The starting design is a nanobody (VHH) of 124 residues, modelled against TusB, a sulfurtransferase complex subunit from Paraglaciecola. All structures and outcomes here come from computer prediction, not from laboratory measurement.

Target: MILHKLSASPFTSTSLIDCLKRAVTTDKILLTQDAIYTCQLKNAEDLLAPFAPIYCINDDLIARGIKLNQQLYQAVDYAHFVELSLTCKQVISW

Starting nanobody: QVKLEESGGGSVQTGGSLRLTCAASGRTSGTWVMGWFRQAPGKEREFVSGIILDLGITGYADSVKGRFTISRDNAKNTVDLQMNSLKPEDTAIYYCAARELDPSGRPKVYQIYWGQGTQVTVSS

Here is the predicted structure of the unmutated complex.
């Protein structure tokens, strides 16, 4: 299992698309920082659905005033992020 | 490259305490996570605790919450695991682990580094 960590906004970066070209459906996708704005893109849901659940750092959601309304996304706290960062076979930061 | 050395393992009675230390050398600047795993005989290696060095944010496996405390000393490049109220089921080889999390590289694969392990034995 590979953890794909995204931190750049989908409005200013192609990292989400680049990530999805490389990821397989058994991989995990984690949205951090400005990458959580992905959840506001209506057209991204179909592309992300095969990789669900899409993890979002809860503190980054709160800081930006974003609420998750869809089962596609799952909020995770920093304790879970620490565990994910150490337990995955590989981490790729985009 | 990055090297990790564990110390502080040993034998202790149930209810006792031990403090493990992991010394890291060769880390580049950046955001790093460090932590501890353990492996009991006949079992898979399992996560125990971790800390994001720059932020001091910690995580714990449910089985050790309230008994173990992870801490860092960034000046010494060390991470400690204080293990209190030890039980026979805590007996294992404890491994230090480290991984860079620098979010600025793209695309970049961050390798996990392992120490050689230190034995912890808790007798009844």
């Amino acid at each position: 299992m590979i953890l794909h960590k995204l931190s750049a906004s989908p409005f200013t970066s192609t990292s989400l698309i680049d990530c999805l070209k490389r990821a397989v459906t058994t991989d995990k996708i984690l949205l951090t920082q400005d990458a959580i704005y992905t959840c506001q893109l209506k057209n991204a849901e179909d592309l992300l659905a095969p990789f669900a659940p899409i993890y979002c750092i809860n503190d980054d959601l709160i800081a930006r005033g974003i609420k998750l309304n869809q089962q596609l996304y799952q909020a995770v706290d920093y304790a879970h992020f620490v565990e994910l960062s150490l337990t995955c076979k590989q981490v790729i930061s985009w | 490259q990055v090297k990790l050395e564990e110390s502080g393992g040993g034998s202790v009675q149930t209810g006792g305490s031990l403090r493990l230390t992991c010394a890291a050398s060769g880390r580049t600047s950046g955001t790093w996570v460090m932590g501890w795993f353990r492996q009991a005989p006949g079992k898979e290696r399992e996560f125990v605790s971790g800390i994001i060095l720059d932020l001091g944010i910690t995580g714990y496996a449910d089985s050790v919450k309230g008994r173990f405390t992870i801490s860092r000393d960034n000046a010494k490049n060390t991470v400690d695991l204080q293990m209190n109220s030890l039980k026979p089921e805590d007996t294992a080889i404890y491994y230090c682990a480290a991984r860079e999390l620098d979010p600025s590289g793209r695309p970049k694969v961050y390798q996990i580094y392992w120490g050689q392990g230190t034995q912890v034995t808790v007798s009844s």

Numbering is sequential along each chain, not an antibody scheme. The nanobody's CDR1, CDR2 and framework cover a target helix running from Tyr78 to Thr87. Its CDR3 lies alongside the target's last strand, making backbone hydrogen bonds to Val91 and Ser93. Each mutant is compared with the reference, the best design so far, and every change is in the nanobody.

## Positions 102, 109, 111 and 112

Q: What happens when CDR3 takes Asp102 to Ser, Val109 to Thr, Gln111 to Glu and Ile112 to Leu together?

A: The mutant is expected to be a stronger binder and becomes the reference. Glu111 hydrogen-bonds to target Gln90, where Gln111 had no lasting contact. Thr109 keeps valine's contact with target Gln90 but not Ile92, Leu112 loosens against target Leu86, and position 102 still only grazes target Ser93. The new bond may help, but no single change can be credited.

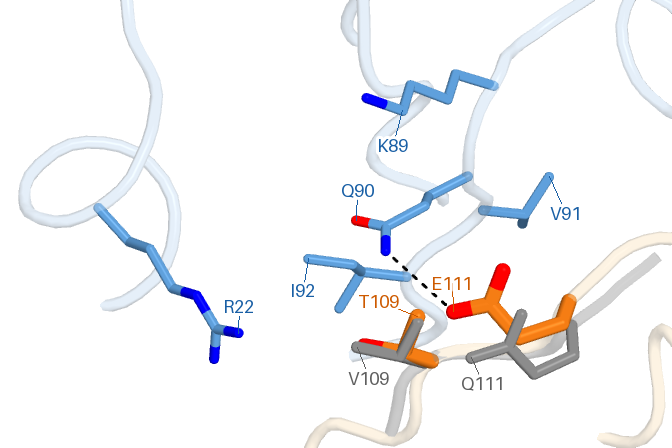
Val109 to Thr and Gln111 to Glu near target Gln90 and Ile92, with old side chains gray, new ones orange and target residues blue. Here and below, any dashes link polar atoms that lie close in one sampled model; the discussion ignores those that don't recur across predictions.

## Tyrosine at 108

Q: How does Lys108 to Tyr fare in CDR3?

A: It underperforms in silico. Lys108 pairs its backbone with that of target Ser93, while the mutant cannot be placed reliably. Tyrosine has the same backbone groups, so this contact alone does not explain the result.

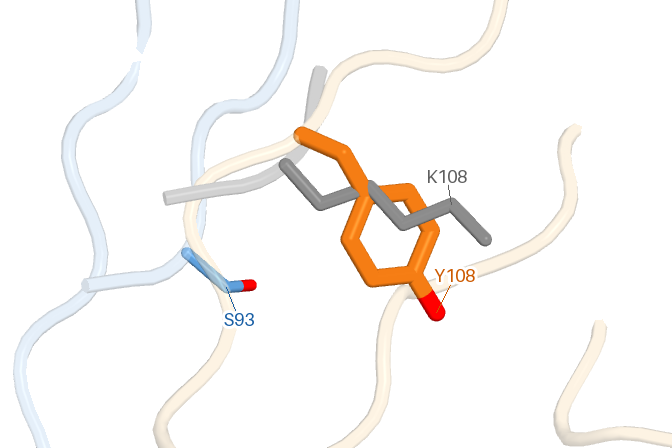
Lys108 to Tyr, beside target Ser93.

## Serine at 99

Q: What does Arg99 to Ser do in CDR3?

A: Predicted affinity decreases sharply. Arg99 hydrogen-bonds to the backbone of target Ser85, Cys88 and Lys89, where the helix gives way to a loop, and rests against Gln90 and Val91. The mutant has no dependable pose, probably because serine is too short to replace that network.

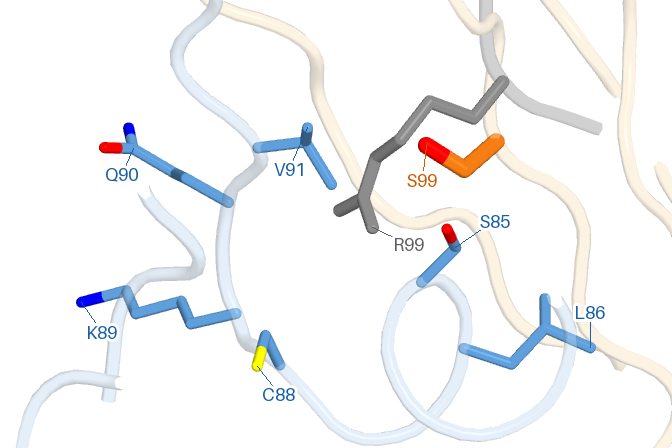
Arg99 to Ser, with target Ser85, Cys88, Lys89, Gln90 and Val91.

## Serine at 103

Q: And Pro103 to Ser, further along CDR3?

A: This is predicted to improve binding, and the mutant becomes the reference. Proline has no consistent target contact, whereas serine hydrogen-bonds to Lys5 on a target strand. Either that bond or release from proline's rigid ring could be responsible.

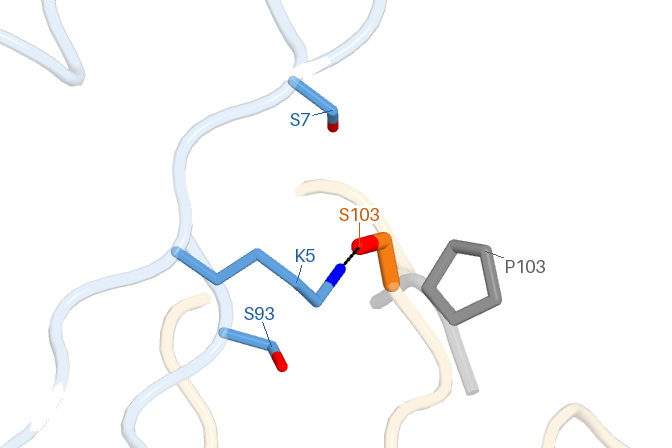
Pro103 to Ser, near target Lys5, Ser7 and Ser93.

## Proline at 106

Q: What is the effect of Arg106 to Pro in CDR3?

A: Predicted affinity is about the same, so the reference stays. Arginine only brushes target Ser93, and proline makes no regular contact. This side chain appears to contribute little.

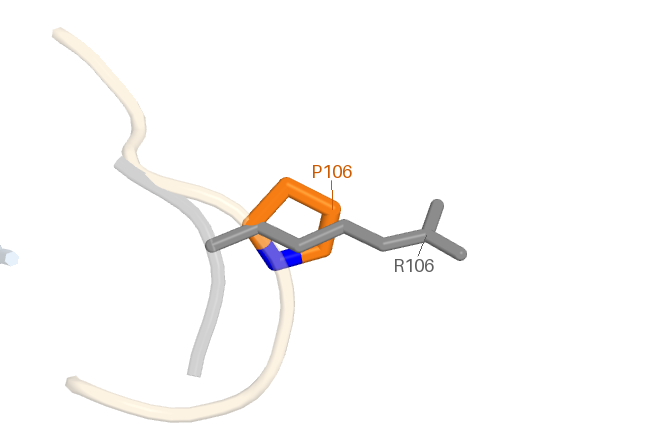
Arg106 to Pro, with no target residue close enough to be drawn.

## Alanine at 103

Q: What follows from Ser103 to Ala?

A: The mutant performs comparably in silico, and serine is kept. The hydrogen bond to target Lys5 disappears, leaving faint contacts with Ser7 and Ser93. The earlier gain therefore seems to owe more to replacing proline than to that bond.

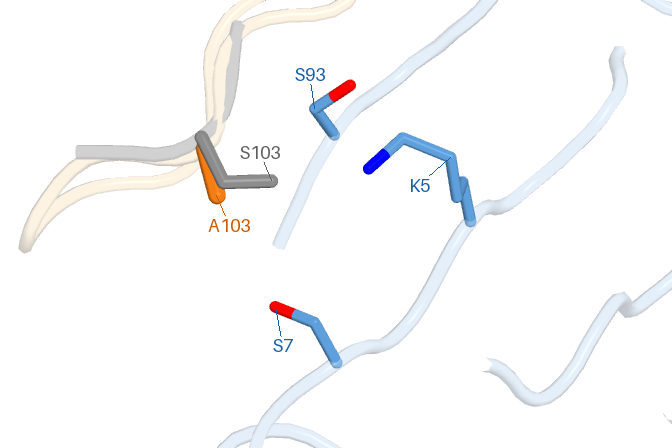
Ser103 to Ala, near target Lys5, Ser7 and Ser93.

## Tryptophan at 108

Q: How does Lys108 to Trp compare with the reference?

A: It is expected to be a weaker binder. In place of lysine's backbone pairing with target Ser93, the prediction offers no settled arrangement. Both aromatics fare worse, suggesting that the site prefers lysine's flexibility or charge.

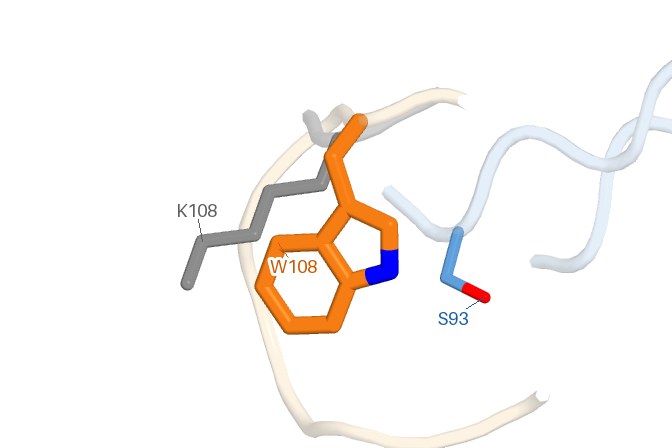
Lys108 to Trp, beside target Ser93.

## Methionine at 57

Q: In CDR2, what comes of Ile57 to Met?

A: Predicted affinity increases, making this the new reference. Both residues lie against Tyr78 on the target helix, so the contacts do not show why. Methionine's longer, unbranched chain may fit the aromatic ring more closely.

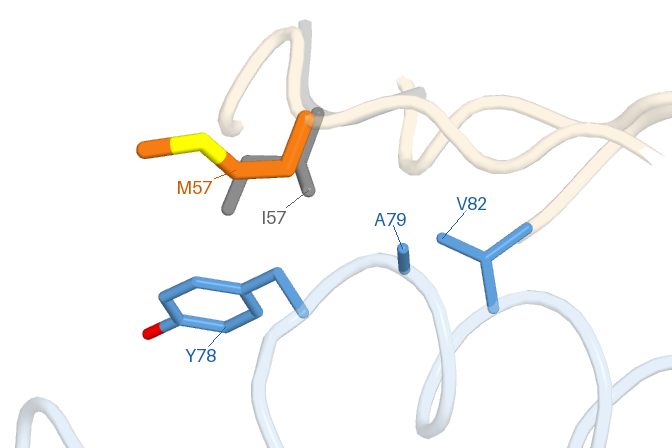
Ile57 to Met, with target Tyr78, Ala79 and Val82.

## Threonine at 57

Q: What about Met57 to Thr?

A: This change is predicted to impair binding, so methionine stays. Threonine still meets target Tyr78, but it is shorter, more polar and, like isoleucine, branched near the backbone. It probably covers the ring less well.

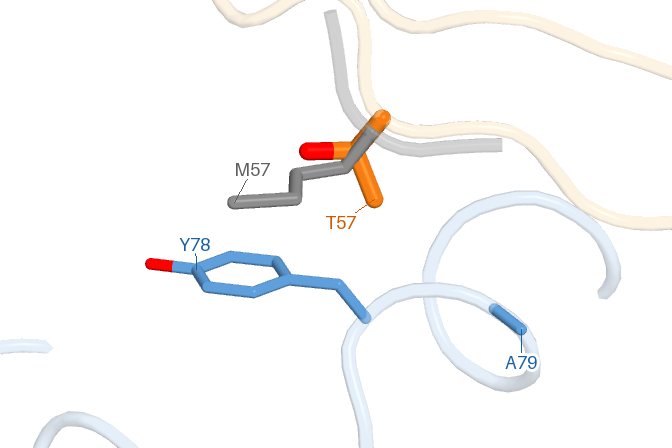
Met57 to Thr, near target Tyr78 and Ala79.

## Glutamate at 50

Q: What happens with Gly50 to Glu in CDR2?

A: The mutant is expected to be a much weaker binder. Glycine sits in slight contact with target Val82 and Leu86, and with glutamate no trustworthy pose emerges. A charged side chain likely crowds this hydrophobic face of the helix.

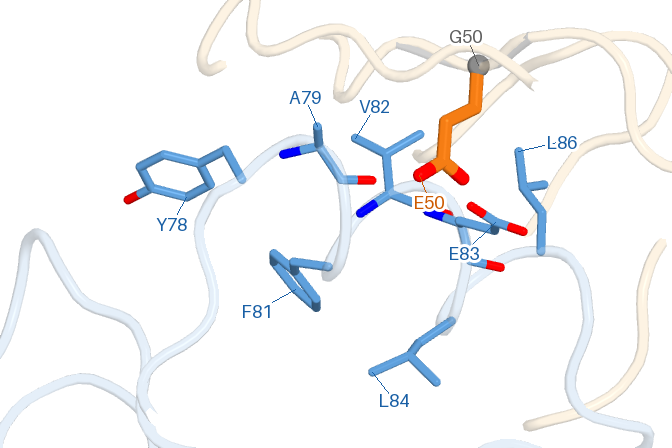
Gly50 to Glu, laid onto the earlier design's pose, with target Val82, Glu83 and Leu86.

## Aspartate at 109

Q: What does Thr109 to Asp bring to CDR3?

A: It underperforms by a wide margin in silico. In the current reference, threonine touches target Gln90 and Ile92. Aspartate keeps the Gln90 contact and adds a hydrogen bond to it, but loses Ile92. Meanwhile, nanobody Glu111 lets go of Gln90, and nanobody Leu101 of target Val91. The new bond seems to displace more useful contacts, and the charge may suit Ile92 poorly.

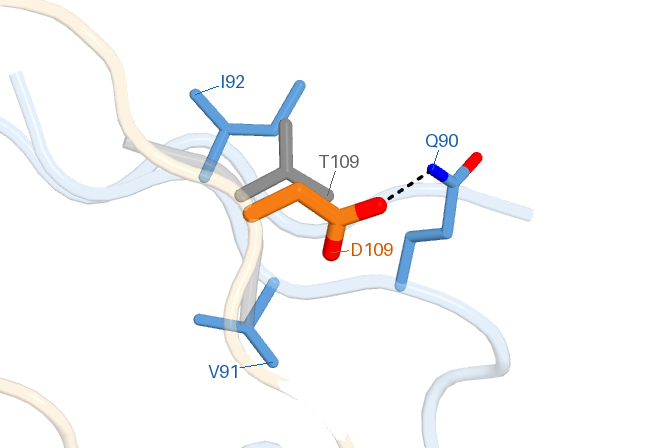
Thr109 to Asp, beside target Gln90, Val91 and Ile92.

## Leucine at 52

Q: How does Ile52 to Leu fare in CDR2?

A: The mutant outperforms the reference in silico and replaces it. Both residues nestle against target Tyr78, Phe81 and Val82. With the partners unchanged, a better fit of leucine's shape to this hydrophobic patch is only an inference.

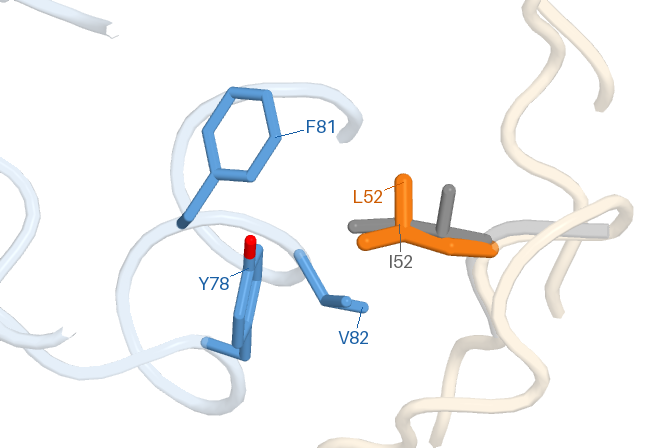
Ile52 to Leu, with target Tyr78, Phe81 and Val82.

## Tryptophan at 99

Q: What is the result of Arg99 to Trp?

A: It is predicted to impair binding severely. Arginine's bonds to the backbone of target Ser85, Cys88 and Lys89 give way to an uncertain pose. Since small and bulky replacements both fare badly, the site likely needs arginine's reach and its hydrogen-bond donors.

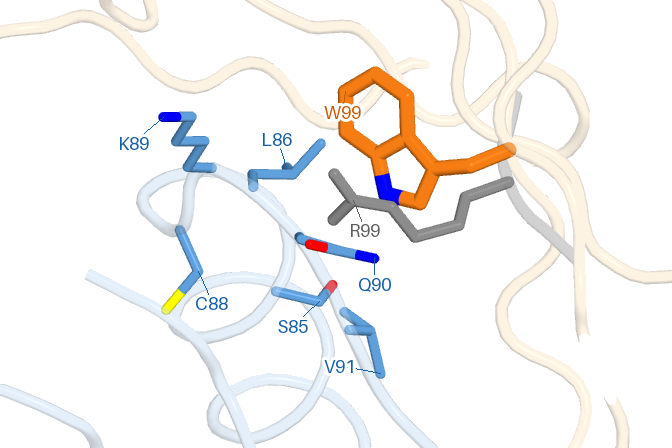
Arg99 to Trp, with target Ser85, Cys88, Lys89, Gln90 and Val91.

## Positions 57, 109, 110 and 111

Q: What if Met57 to Ile, Thr109 to Ile, Tyr110 to Val and Glu111 to Gln are combined?

A: Predicted affinity decreases greatly. Ile57 and Ile109 keep their predecessors' partners. Val110 retains the backbone bond to target Val91 but loses tyrosine's contact with Ser93, and Gln111 no longer hydrogen-bonds to target Gln90. Nanobody Leu52, Leu55 and Leu101 also lose target Val82, Tyr78 and Val91, respectively. Isoleucine at 57 was already less favored than methionine, but each change's share here is unknown.

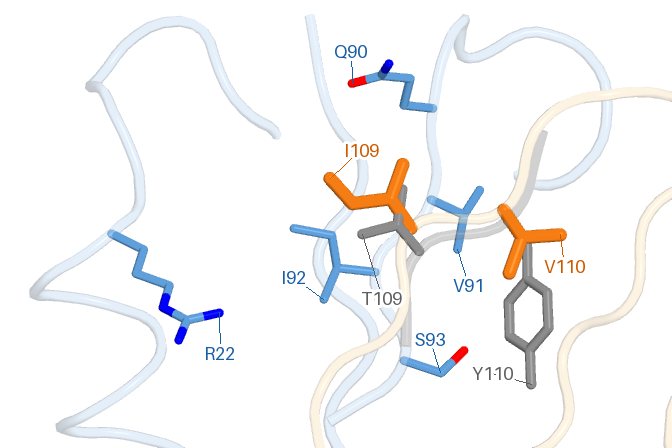
Thr109 to Ile and Tyr110 to Val, along target Gln90, Val91, Ile92 and Ser93.

## Isoleucine at 112

Q: What does Leu112 to Ile do on its own?

A: Predicted binding is essentially unchanged, and leucine is kept. Both now rest against target Leu86, so either hydrophobic shape seems to serve. This suggests that position 112 added little to the first mutant's gain.

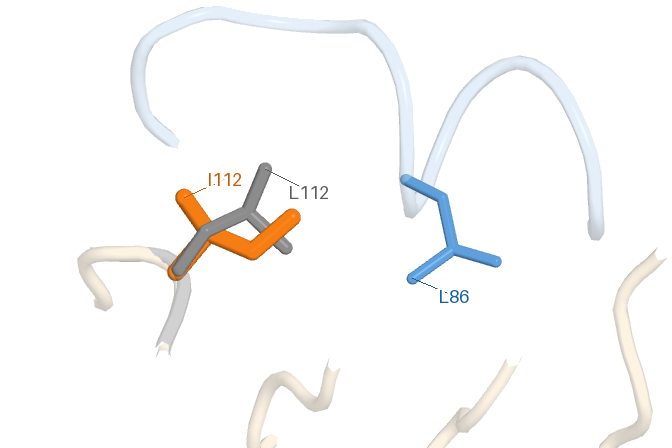
Leu112 to Ile, beside target Leu86.

## Positions 50, 55, 102 and 103

Q: How do Gly50 to His, Leu55 to Trp, Ser102 to Asp and Ser103 to Asn act together?

A: This mutant is expected to be a far weaker binder. In the reference, Gly50 lies near target Val82 and Leu86, Leu55 meets Tyr78, Ser102 skims Ser93 and Ser103 bonds to Lys5. The mutant's placement is too uncertain to assign contacts. Crowding at 50 would agree with the glutamate result, though no change is isolated.

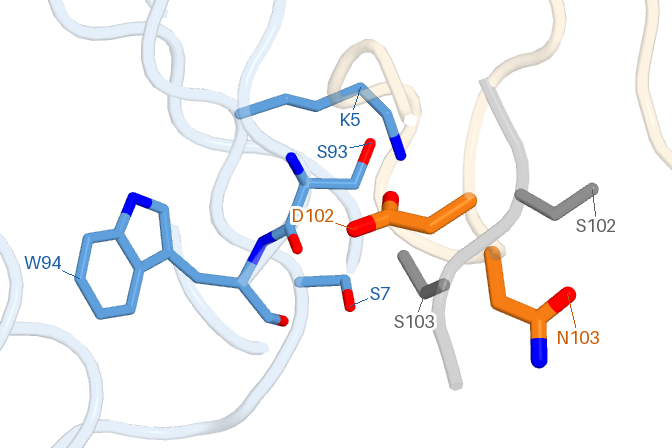
Ser103 to Asn and Ser102 to Asp, laid onto the earlier design's pose, near target Lys5, Ser7, Ser93 and Trp94.

## The resulting design

The best design is the reference established by Ile52 to Leu. It also carries Met57, Ser102, Ser103, Thr109, Glu111 and Leu112. It far outperforms the start in silico, and its interface is predicted with confidence.

Final nanobody: QVKLEESGGGSVQTGGSLRLTCAASGRTSGTWVMGWFRQAPGKEREFVSGILLDLGMTGYADSVKGRFTISRDNAKNTVDLQMNSLKPEDTAIYYCAARELSSSGRPKTYELYWGQGTQVTVSS

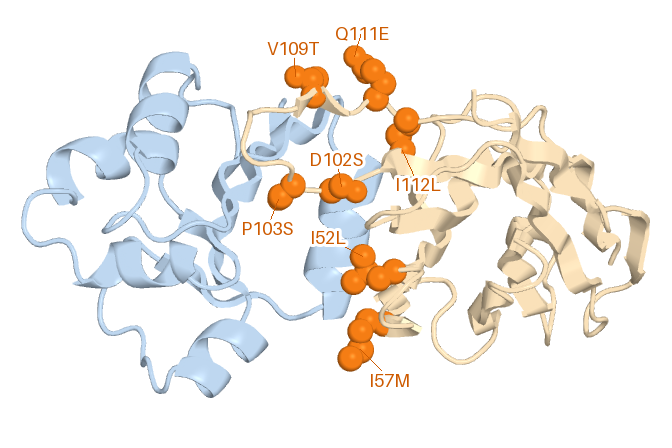
The whole final complex, with the target pale blue, the nanobody pale orange and side chains that differ from the start as orange spheres.

## What TusB asks of a binder

On the target helix, the predictions favor hydrophobic cover. Nanobody Leu52, Leu55 and Met57 gather around target Tyr78, with Leu52 also reaching Phe81 and Val82. Nanobody Val33, Phe37, Phe47 and leucine or isoleucine at 112 surround target Leu86. Position 50 appears best left as glycine.

Where the helix ends, they strongly favor nanobody Arg99, bonded to the target backbone. Along the target strand, they favor backbone pairing through nanobody Lys108 and Tyr110, with Thr109 against target Ile92 and Glu111 bonded to target Gln90. Serine or alanine suits nanobody position 103, and 106 tolerates arginine or proline.

In the nanobody, the predictions argue against replacing Arg99, and against glutamate at 50, short branched residues at 57, proline at 103, aromatics at 108 and aspartate at 109.